Designing a minibinder against an InsJ-like helix-turn-helix protein

The target is the insertion element IS150 protein InsJ-like helix-turn-helix domain-containing protein from Coriobacteriaceae.

Target sequence: MSEATRTRTHAPEVRQRAVEILQEGVGHRALAAELGIPQATARQWARAYAVGGADAVLNAGSHHHTYSYDVKLAVVKDRLENGLTVREAMIKHKIPSESSVKAWCRQYRESGEAALVDKPRGRKPRVKKAE

Starting binder sequence: MFDLELFLEFLKEAFEDEGFEAEYSKVKMFFEIVYEDFQEEFAEADEERQVQLFFHNVEEFLEDFLYSQGFTEEEYEIVKRLFRRAKRRFRRAQ

The predicted pose of the binder on its target:
């Protein structure tokens, strides 16, 4: 079962082509159309690109970013109180993961700021400032 | 859209069998966020294709998400294994 499934994966060459297109200033809808990928995927890559350039697209998952409670709270407050969009909050706080920002906001809405503490394993991520 | 609830049921069982159930809710949330993102763009795709693209997208972004939630590399490797187990059960149930 290799024929149809493999032609739609996000292979390294697809990511490289995405970076080339994004360098031209193309929006995510045109990116999706040109590559034949879902708009949601293209949006996530375009937002990652705006945060961390080509490396954020080509090497997603290899950076292993962790974030302090203070950073997560600042992101959430910017989203929910200061009117920033997801994209704006990602760029301002240098968060390449759209899903992370969305998750922190969901956690905060459902359970308040205590939900942003990393609790189940007793570990707290070290403070990482974008400075 | 494909049956995300069935997949999540298999995923929950895998987490419970491994003794990792305390971590399930954060992982479930990730799958829900990704699923919501695909709602408009995949409405016309058949279910087999929806499943392929959805799981590939999950695999693309899962690691960064888990680190942002405080998972360690060892915990990520566990989640990756449990995810693959649930995915296999789900595809066989199709």
């Amino acid at each position: 079962m290799s024929e149809a499934t493999r032609t739609r994966t996000h292979a390294p060459e697809v990511r490289q082509r995405a970076v080339e297109i994004l360098q031209e200033g193309v929006g995510h809808r045109a990116l999706a159309a040109e590559l034949g990928i879902p708009q949601a995927t293209a949006r996530q890559w375009a937002r990652a690109y705006a945060v961390g350039g080509a490396d954020a697209v080509l090497n997603a998952g290899s950076h292993h970013h962790t974030y302090s409670y203070d950073v997560k709270l600042a992101v959430v407050k910017d989203r929910l109180e200061n009117g920033l969009t997801v994209r704006e909050a990602m760029i301002k706080h240098k968060i390449p993961s759209e899903s992370s920002v969305k998750a922190w906001c969901r956690q905060y809405r459902e359970s308040g700021e205590a939900a942003l503490v990393d609790k189940p394993r007793g570990r707290k991520p070290r403070v990482k400032k974008a400075e | 859209m494909f049956d995300l609830e069935l997949f999540l049921e298999f995923l929950k069982e895998a987490f419970e069998d491994e003794g990792f159930e305390a971590e399930y809710s954060k992982v479930k949330m990730f799958f829900e966020i990704v699923y919501e993102d695909f709602q408009e763009e995949f409405a016309e795709a058949d279910e087999e294709r929806q499943v392929q693209l959805f799981f590939h997208n999950v695999e693309e972004f899962l690691e960064d998400f888990l680190y942002s939630q405080g998972f360690t590399e060892e915990e990520y490797e566990i989640v990756k294994r449990l995810f693959r187990r649930a995915k296999r059960r789900f595809r066989r149930a199709q």

All structures and changes in binding described here are computed predictions, not measurements.

1. The starting design is our incumbent, the best binder so far. The first mutant changes I to Y at position 33 and L to Y at position 53. In binder helix 2, I33 rests against target K102 and A103; in helix 3, L53 meets target P38. The predicted interaction suffers greatly, and neither replacement is kept. No reliable bound arrangement emerges, so we cannot assign new contacts. Tyrosine may be too bulky for one or both sites.

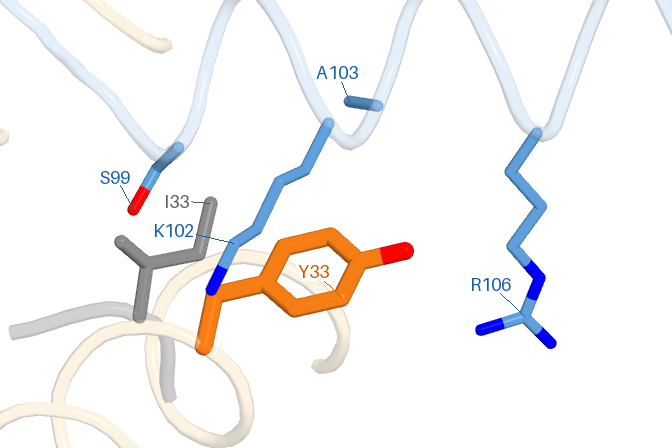
I to Y at position 33, with the old side chain gray, the new one orange, and target S99, K102, A103 and R106 blue. Throughout, dashed lines are the polar contacts of just the one model drawn; the discussion ignores those that don't recur across predictions.

2. Take I to F at position 33, beside target K102 and A103, with Y to F at position 67, where helix 3 leans on target H64. Binding is expected to fall far below the incumbent's. Both phenylalanines retain the old partners, and binder F33 also reaches target S99. However, the binder shifts, separating its F38 from target P38 and its F61 from target W45. A ring at position 33 may push the surfaces out of register.

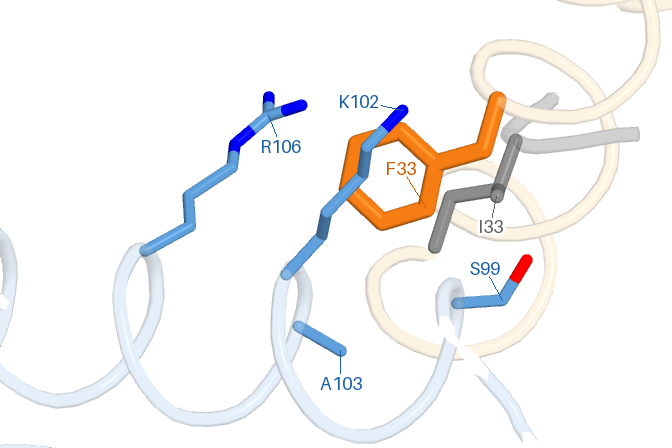
I to F at position 33, with target S99, K102, A103 and R106.

3. This mutant combines E to Y at position 41 with T to Y at position 72. Binder E41, in helix 2, touches target Q39 and hydrogen-bonds to the backbone of target A40; binder T72 lies in a loop without a steady partner. The pair is predicted to be strongly affinity-reducing. The binder cannot be placed with confidence. Losing the glutamate's hydrogen bond is one possible cause, though the loop replacement could also contribute.

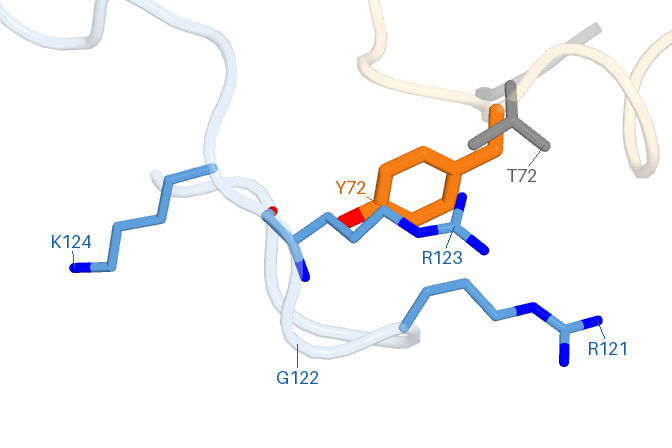
T to Y at position 72, overlaid on the incumbent's pose, with target R121, G122, R123 and K124.

4. Both replacements here fall in helix 2: F to I at position 30, which contacts target S99, and E to P at position 41, which contacts target Q39 and A40. Against the incumbent, the prediction is a much poorer binder. Its position on the target is uncertain. Proline lacks a backbone amide hydrogen and may distort the helix; like the earlier tyrosine, it also removes the glutamate side chain.

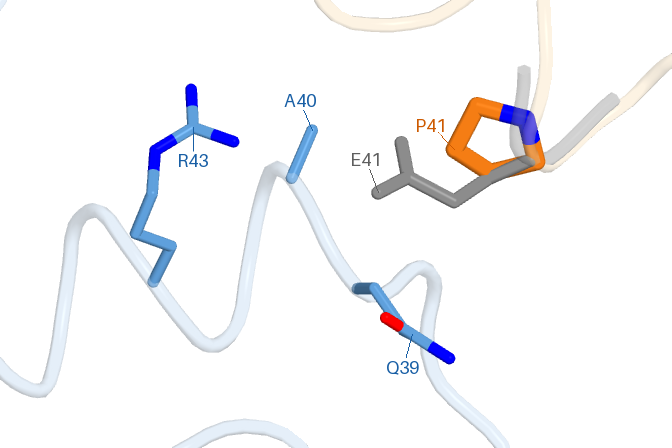
E to P at position 41, overlaid on the incumbent's pose, with target Q39, A40 and R43.

5. In helix 3, consider Q to H at position 52 and F to L at position 65. Binder Q52 has no lasting target contact, while its F65 covers target S99 and A103. This mutant is predicted to bind far less tightly. Binder H52 stays unengaged, and L65 meets target S99 and S100. The binder moves: its I33 gains target R106, but its F30 leaves target S99 and its F61 leaves target W45. Leucine may underfill the ring's space.

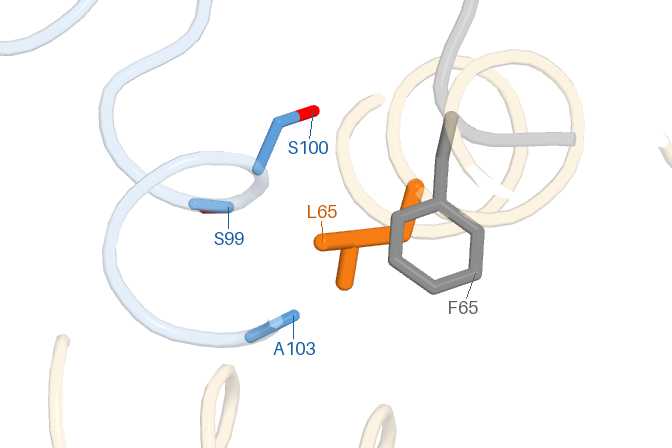
F to L at position 65, with target S99, S100 and A103.

6. Next come E to D at position 32 and F to R at position 61. Binder E32, in helix 2, forms a salt bridge with target R106; binder F61, in helix 3, lies against target Q44 and W45. The modelled interaction suffers. The aspartate only grazes target R106, and the arginine only grazes target S99. In the shifted binder, D37 loses its bridge to target R43, and F38 leaves target P38 and A40. Shorter reach and lost aromatic packing are both plausible causes.

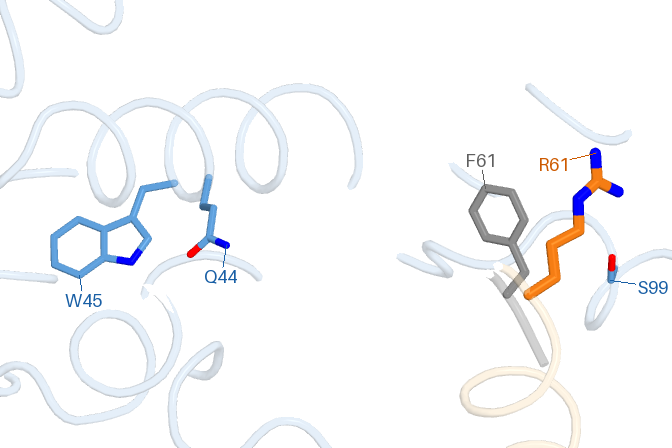
F to R at position 61, with target Q44, W45 and S99.

7. This mutant carries E to F at position 41 and D to Q at position 64. Binder E41 engages target Q39 and A40, while D64, in binder helix 3, touches target G61 and hydrogen-bonds to its backbone. Binding is expected to decrease sharply. There is no dependable complex to inspect. Each replacement removes a negative charge, which may matter against a target so rich in arginine and lysine.

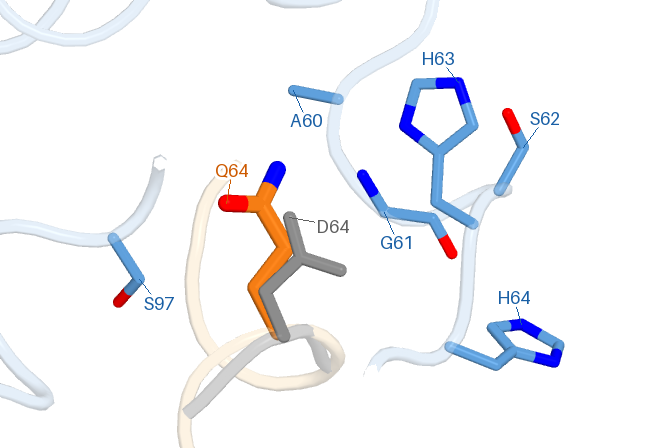
D to Q at position 64, overlaid on the incumbent's pose, with target A60, G61, S62, H63, H64 and S97.

8. Now pair F to L at position 61, against target Q44 and W45, with T to V at position 72, in the loop and without a stable contact. The change is computed to reduce affinity greatly. The leucine retains only target Q44, and the valine finds no partner. As the binder resettles, its E41 takes over from its D37 in bridging to target R43, and its F38 leaves target P38 and A40. Hydrophobicity alone may not substitute for a broad, flat ring.

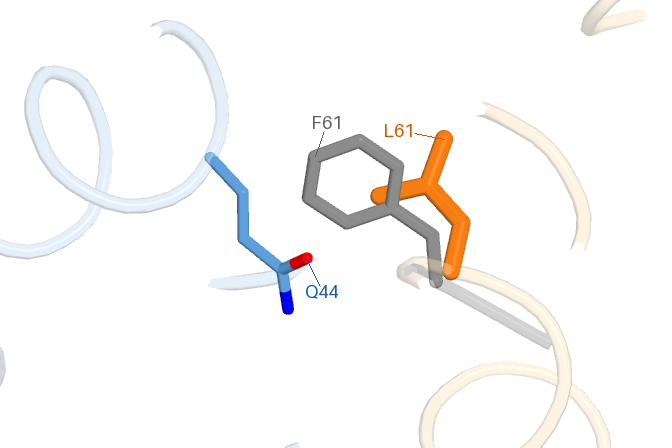
F to L at position 61, with target Q44 and the old binder overlaid on the new pose.

9. Consider H to K at position 56 and E to L at position 60, both in helix 3. The histidine touches target T9 and H10; the glutamate pairs with target R15 and both touches and hydrogen-bonds to target W45. A far poorer binder is predicted. The lysine merely brushes target P38, while the leucine meets target H10 and T41. The binder shifts, gaining a bridge to target R43 but losing hydrogen bonds to target A40 and T41. Making this patch more positive near target R15 may be unfavorable.

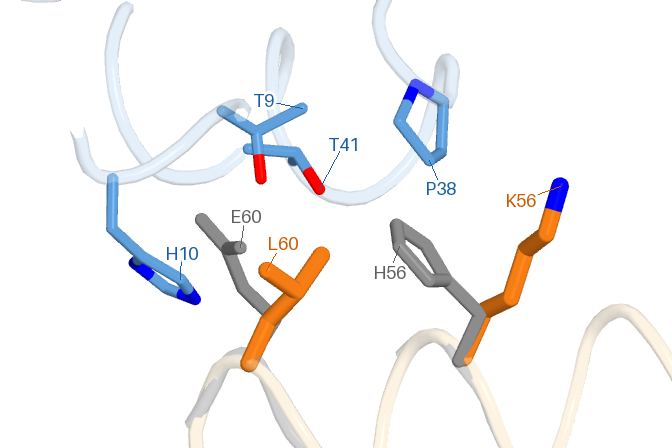
E to L at position 60 and H to K at position 56, with target T9, H10, P38 and T41 and the old binder overlaid on the new pose.

10. Here we have R to W at position 49 and Y to M at position 67. In binder helix 3, R49 has no regular partner, and Y67 lies against target H64. The mutant is expected to hold the target much less tightly. Its placement is too uncertain for contacts to explain the result, although losing ring-to-ring packing with the histidine is a possibility.

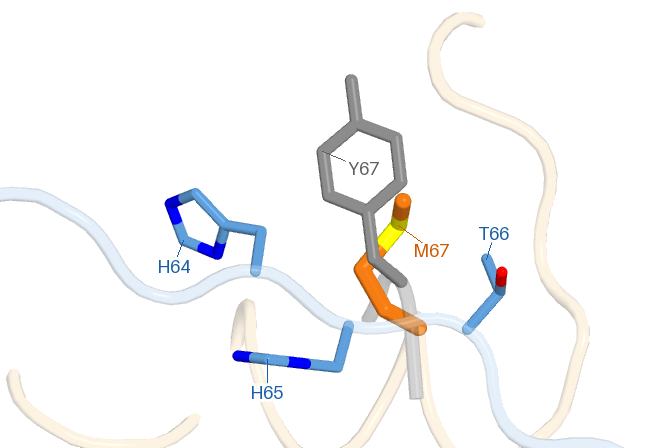
Y to M at binder position 67, with target H64, H65 and T66.

11. This mutant joins M to I at position 29 with F to N at position 61. Binder M29, in helix 2, spans target A103, R106 and Q107; binder F61 meets target Q44 and W45. The predicted interaction suffers, so the starting design remains the incumbent. The isoleucine keeps target A103 and Q107, and the asparagine hydrogen-bonds to target Q44. The binder moves, and again its D37 loses target R43 and its F38 loses target P38. That recurrence suggests the ring at position 61 helps seat the neighboring helix.

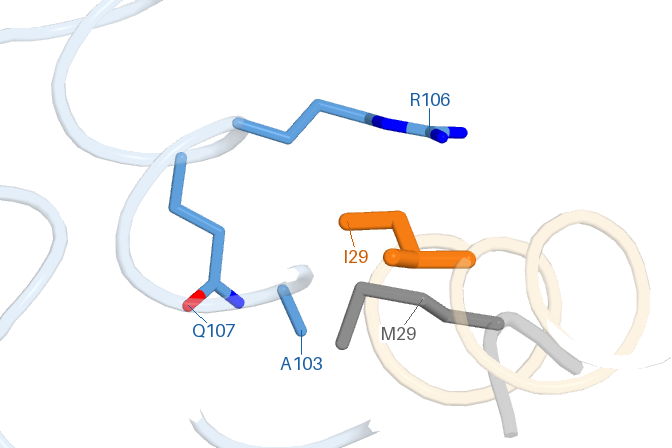
M to I at position 29, with target A103, R106 and Q107.

12. Take H to M at position 56, beside target T9 and H10, and D to E at position 64, which hydrogen-bonds to the backbone of target G61. Binding is expected to increase greatly, and this mutant becomes the incumbent. The methionine lies against target T9 and P38. The glutamate touches target G61, H63 and S97 and hydrogen-bonds to that histidine. A flexible nonpolar chain may suit the first site, and a longer acid may reach further at the second, but we cannot divide the credit.

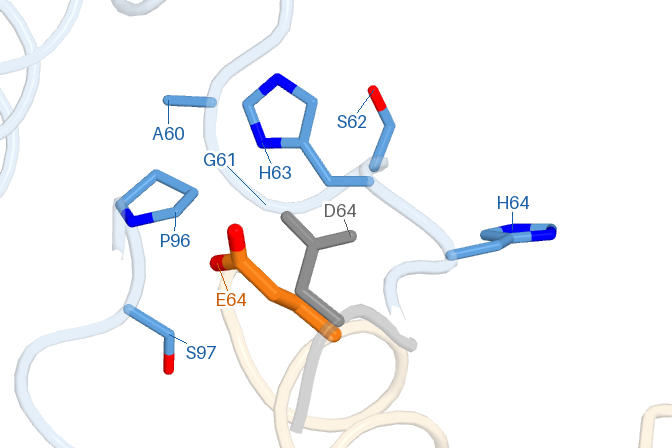
D to E at position 64, with target A60, G61, S62, H63, H64, P96 and S97.

13. On this background come D to E at position 17 and F to Q at position 61. Binder D17, in helix 1, makes no steady contact; binder F61 now nestles among target T41, Q44, W45 and G61. The pair is predicted to cut affinity severely. Binder E17 remains unengaged, and the glutamine only skims target Q44 and S99. Binder D37 loses target R43, while binder F38 and E41 lose target P38. Again, the missing ring seems to unsettle helix 2.

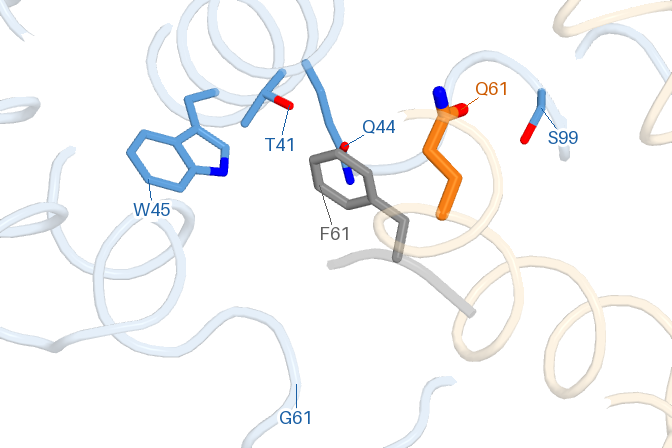
F to Q at binder position 61, with target T41, Q44, W45, G61 and S99.

14. Now combine M to I at position 29, against target A103, R106 and Q107, with G to N at position 70, a loop residue that just brushes target D118. The prediction is a better binder, and both replacements join the incumbent. The isoleucine keeps target A103 and Q107, while the asparagine hydrogen-bonds to target D118 and the backbone of target Y67. Binder F61 gains target A60, though hydrogen bonds to target T41 and W45 disappear. The loop's new bonds may help, as may the compact isoleucine; neither is tested alone.

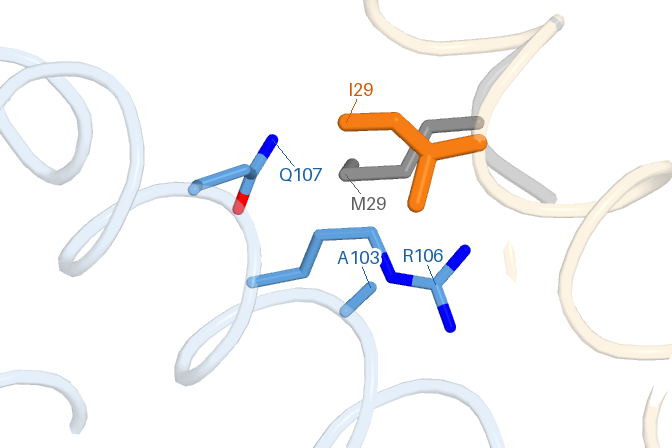
M to I at position 29, beside target A103, R106 and Q107.

15. This mutant has M to L at position 56 and E to R at position 64. The methionine touches target T9; the glutamate contacts target G61, H63 and S97, with a hydrogen bond to the histidine and a backbone-to-backbone bond to the glycine. Binding is computed to be far weaker than the incumbent's. No trustworthy arrangement is found. Reversing the charge with a larger side chain may spoil the glutamate's site, though the branched leucine could share the blame.

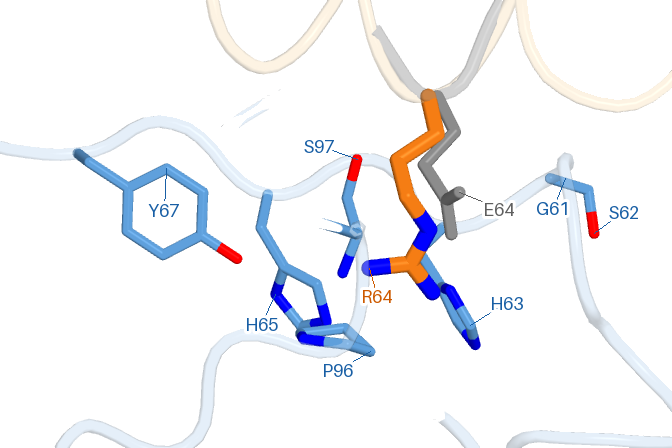
E to R at position 64, overlaid on the incumbent's pose, with target residues including G61, H63 and S97.

16. Consider I to R at position 33, beside target K102 and A103, and E to Y at position 64, beside target G61, H63 and S97. The computed interaction suffers badly. With the complex unresolved, we can only reason from chemistry: arginine would bring positive charge near target K102, while tyrosine would put a bulky neutral ring in place of an acid.

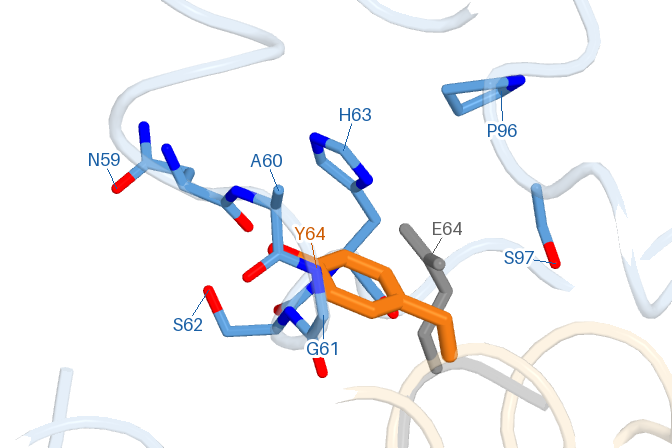
E to Y at position 64, overlaid on the incumbent's pose, with target residues including G61, S62, H63 and S97.

17. Next are E to I at position 60, which bridges to target R15, and N to G at position 70, which hydrogen-bonds to target Y67 and D118. Binding is expected to stay about level, and the incumbent is retained. The isoleucine rests on target H10 and W45; the glycine scarcely reaches target D118. The binder shifts, its N57 bonding to target T41 and Q44 and its F61 trading target A60 and G61 for W45. These gains may offset the lost polar contacts.

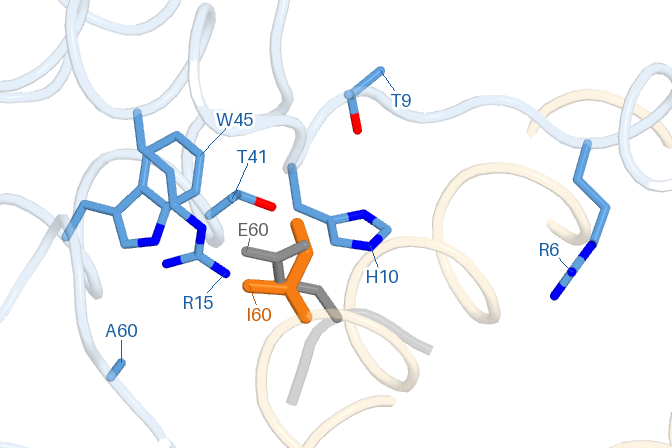
E to I at position 60, with target residues including H10, R15, T41 and W45.

18. This mutant pairs F to Y at position 20, a helix 2 site without a steady partner, with M to I at position 56, which touches target T9. The change is predicted to reduce affinity. The tyrosine stays unengaged, and the isoleucine still meets target T9. Hydrogen bonds form to target T41, Q44 and W45, but binder E64 loses its bond to target H63. Branching at position 56 may subtly alter the fit, though the contacts give no clear explanation.

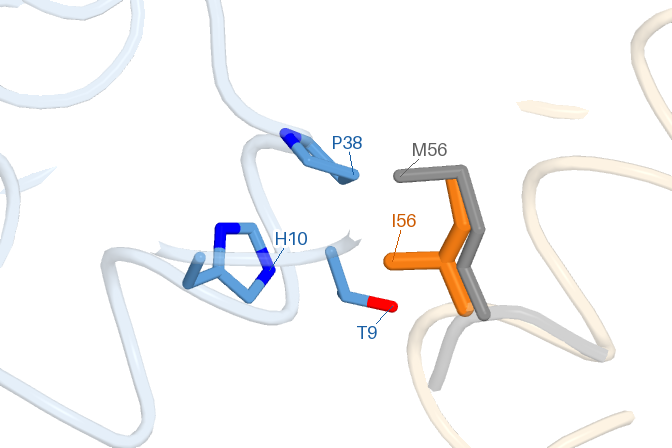
M to I at position 56, with target T9, H10 and P38.

19. Take F to M at position 20 and F to Y at position 71, in the loop; neither phenylalanine consistently touches the target. The mutant is predicted to bind less tightly and is not kept. The new side chains also lack steady partners. Elsewhere, hydrogen bonds to target T41 and W45 return, binder F61 trades target A60 and G61 for W45, and binder E64 loses its backbone bond to target G61. The effect may be indirect, through the binder's own packing.

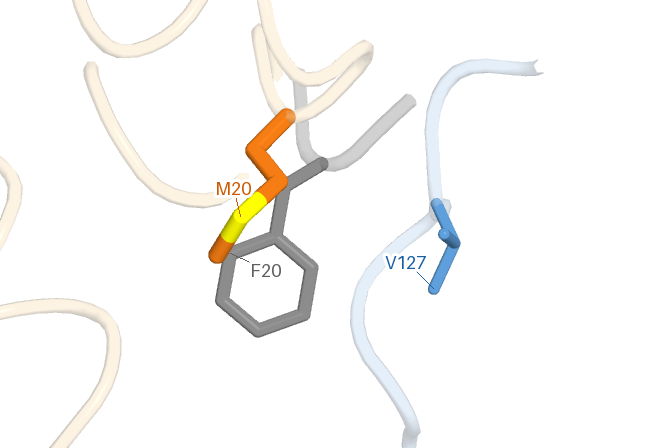
F to M at position 20, with target V127.

The best design overall is mutant 14, predicted to bind far better than the start and with a confidently modelled interface. It carries M to I at position 29, H to M at position 56, D to E at position 64 and G to N at position 70.

Final binder sequence: MFDLELFLEFLKEAFEDEGFEAEYSKVKIFFEIVYEDFQEEFAEADEERQVQLFFMNVEEFLEEFLYSQNFTEEEYEIVKRLFRRAKRRFRRAQ

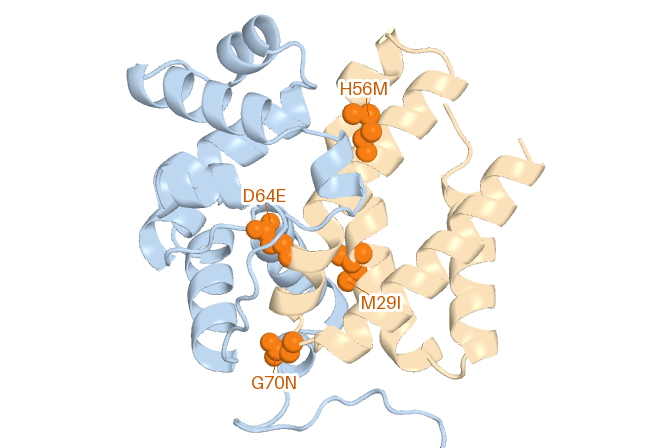
The final complex, with the target pale blue, the binder pale orange, and side chains that differ from the start as orange spheres.

What does this target want? The predictions favor nonpolar packing from binder helices 2 and 3, bordered by acids. On helix 2, they favor aliphatic I29 and I33 against target A103, aromatic F30 and F38 against target S99 and P38 respectively, and E41 beside target Q39 and A40. Binder E32 and E36 pair with target R106, and binder D37 with target R43 and K102.

On helix 3, they favor aromatic F61, F65 and Y67, against target Q44, S99 and H64 respectively, and L53 against target P38. The largest predicted gain comes from flexible M56, by target T9, together with the longer acid E64, by target H63. There is more freedom at binder position 60 and loop position 70, where isoleucine with glycine does about as well as glutamate with asparagine.

The predictions disfavor rings or arginine at binder position 33, removing the acid at 41 or 64, giving up the ring at 61 or 65, and lysine or branched side chains at 56. Even replacing residues without steady target contacts, such as binder F20 and F71, can carry a predicted cost. Because the replacements come in pairs, each single-position preference is an inference, best supported where different mutants agree, as they do for binder F61.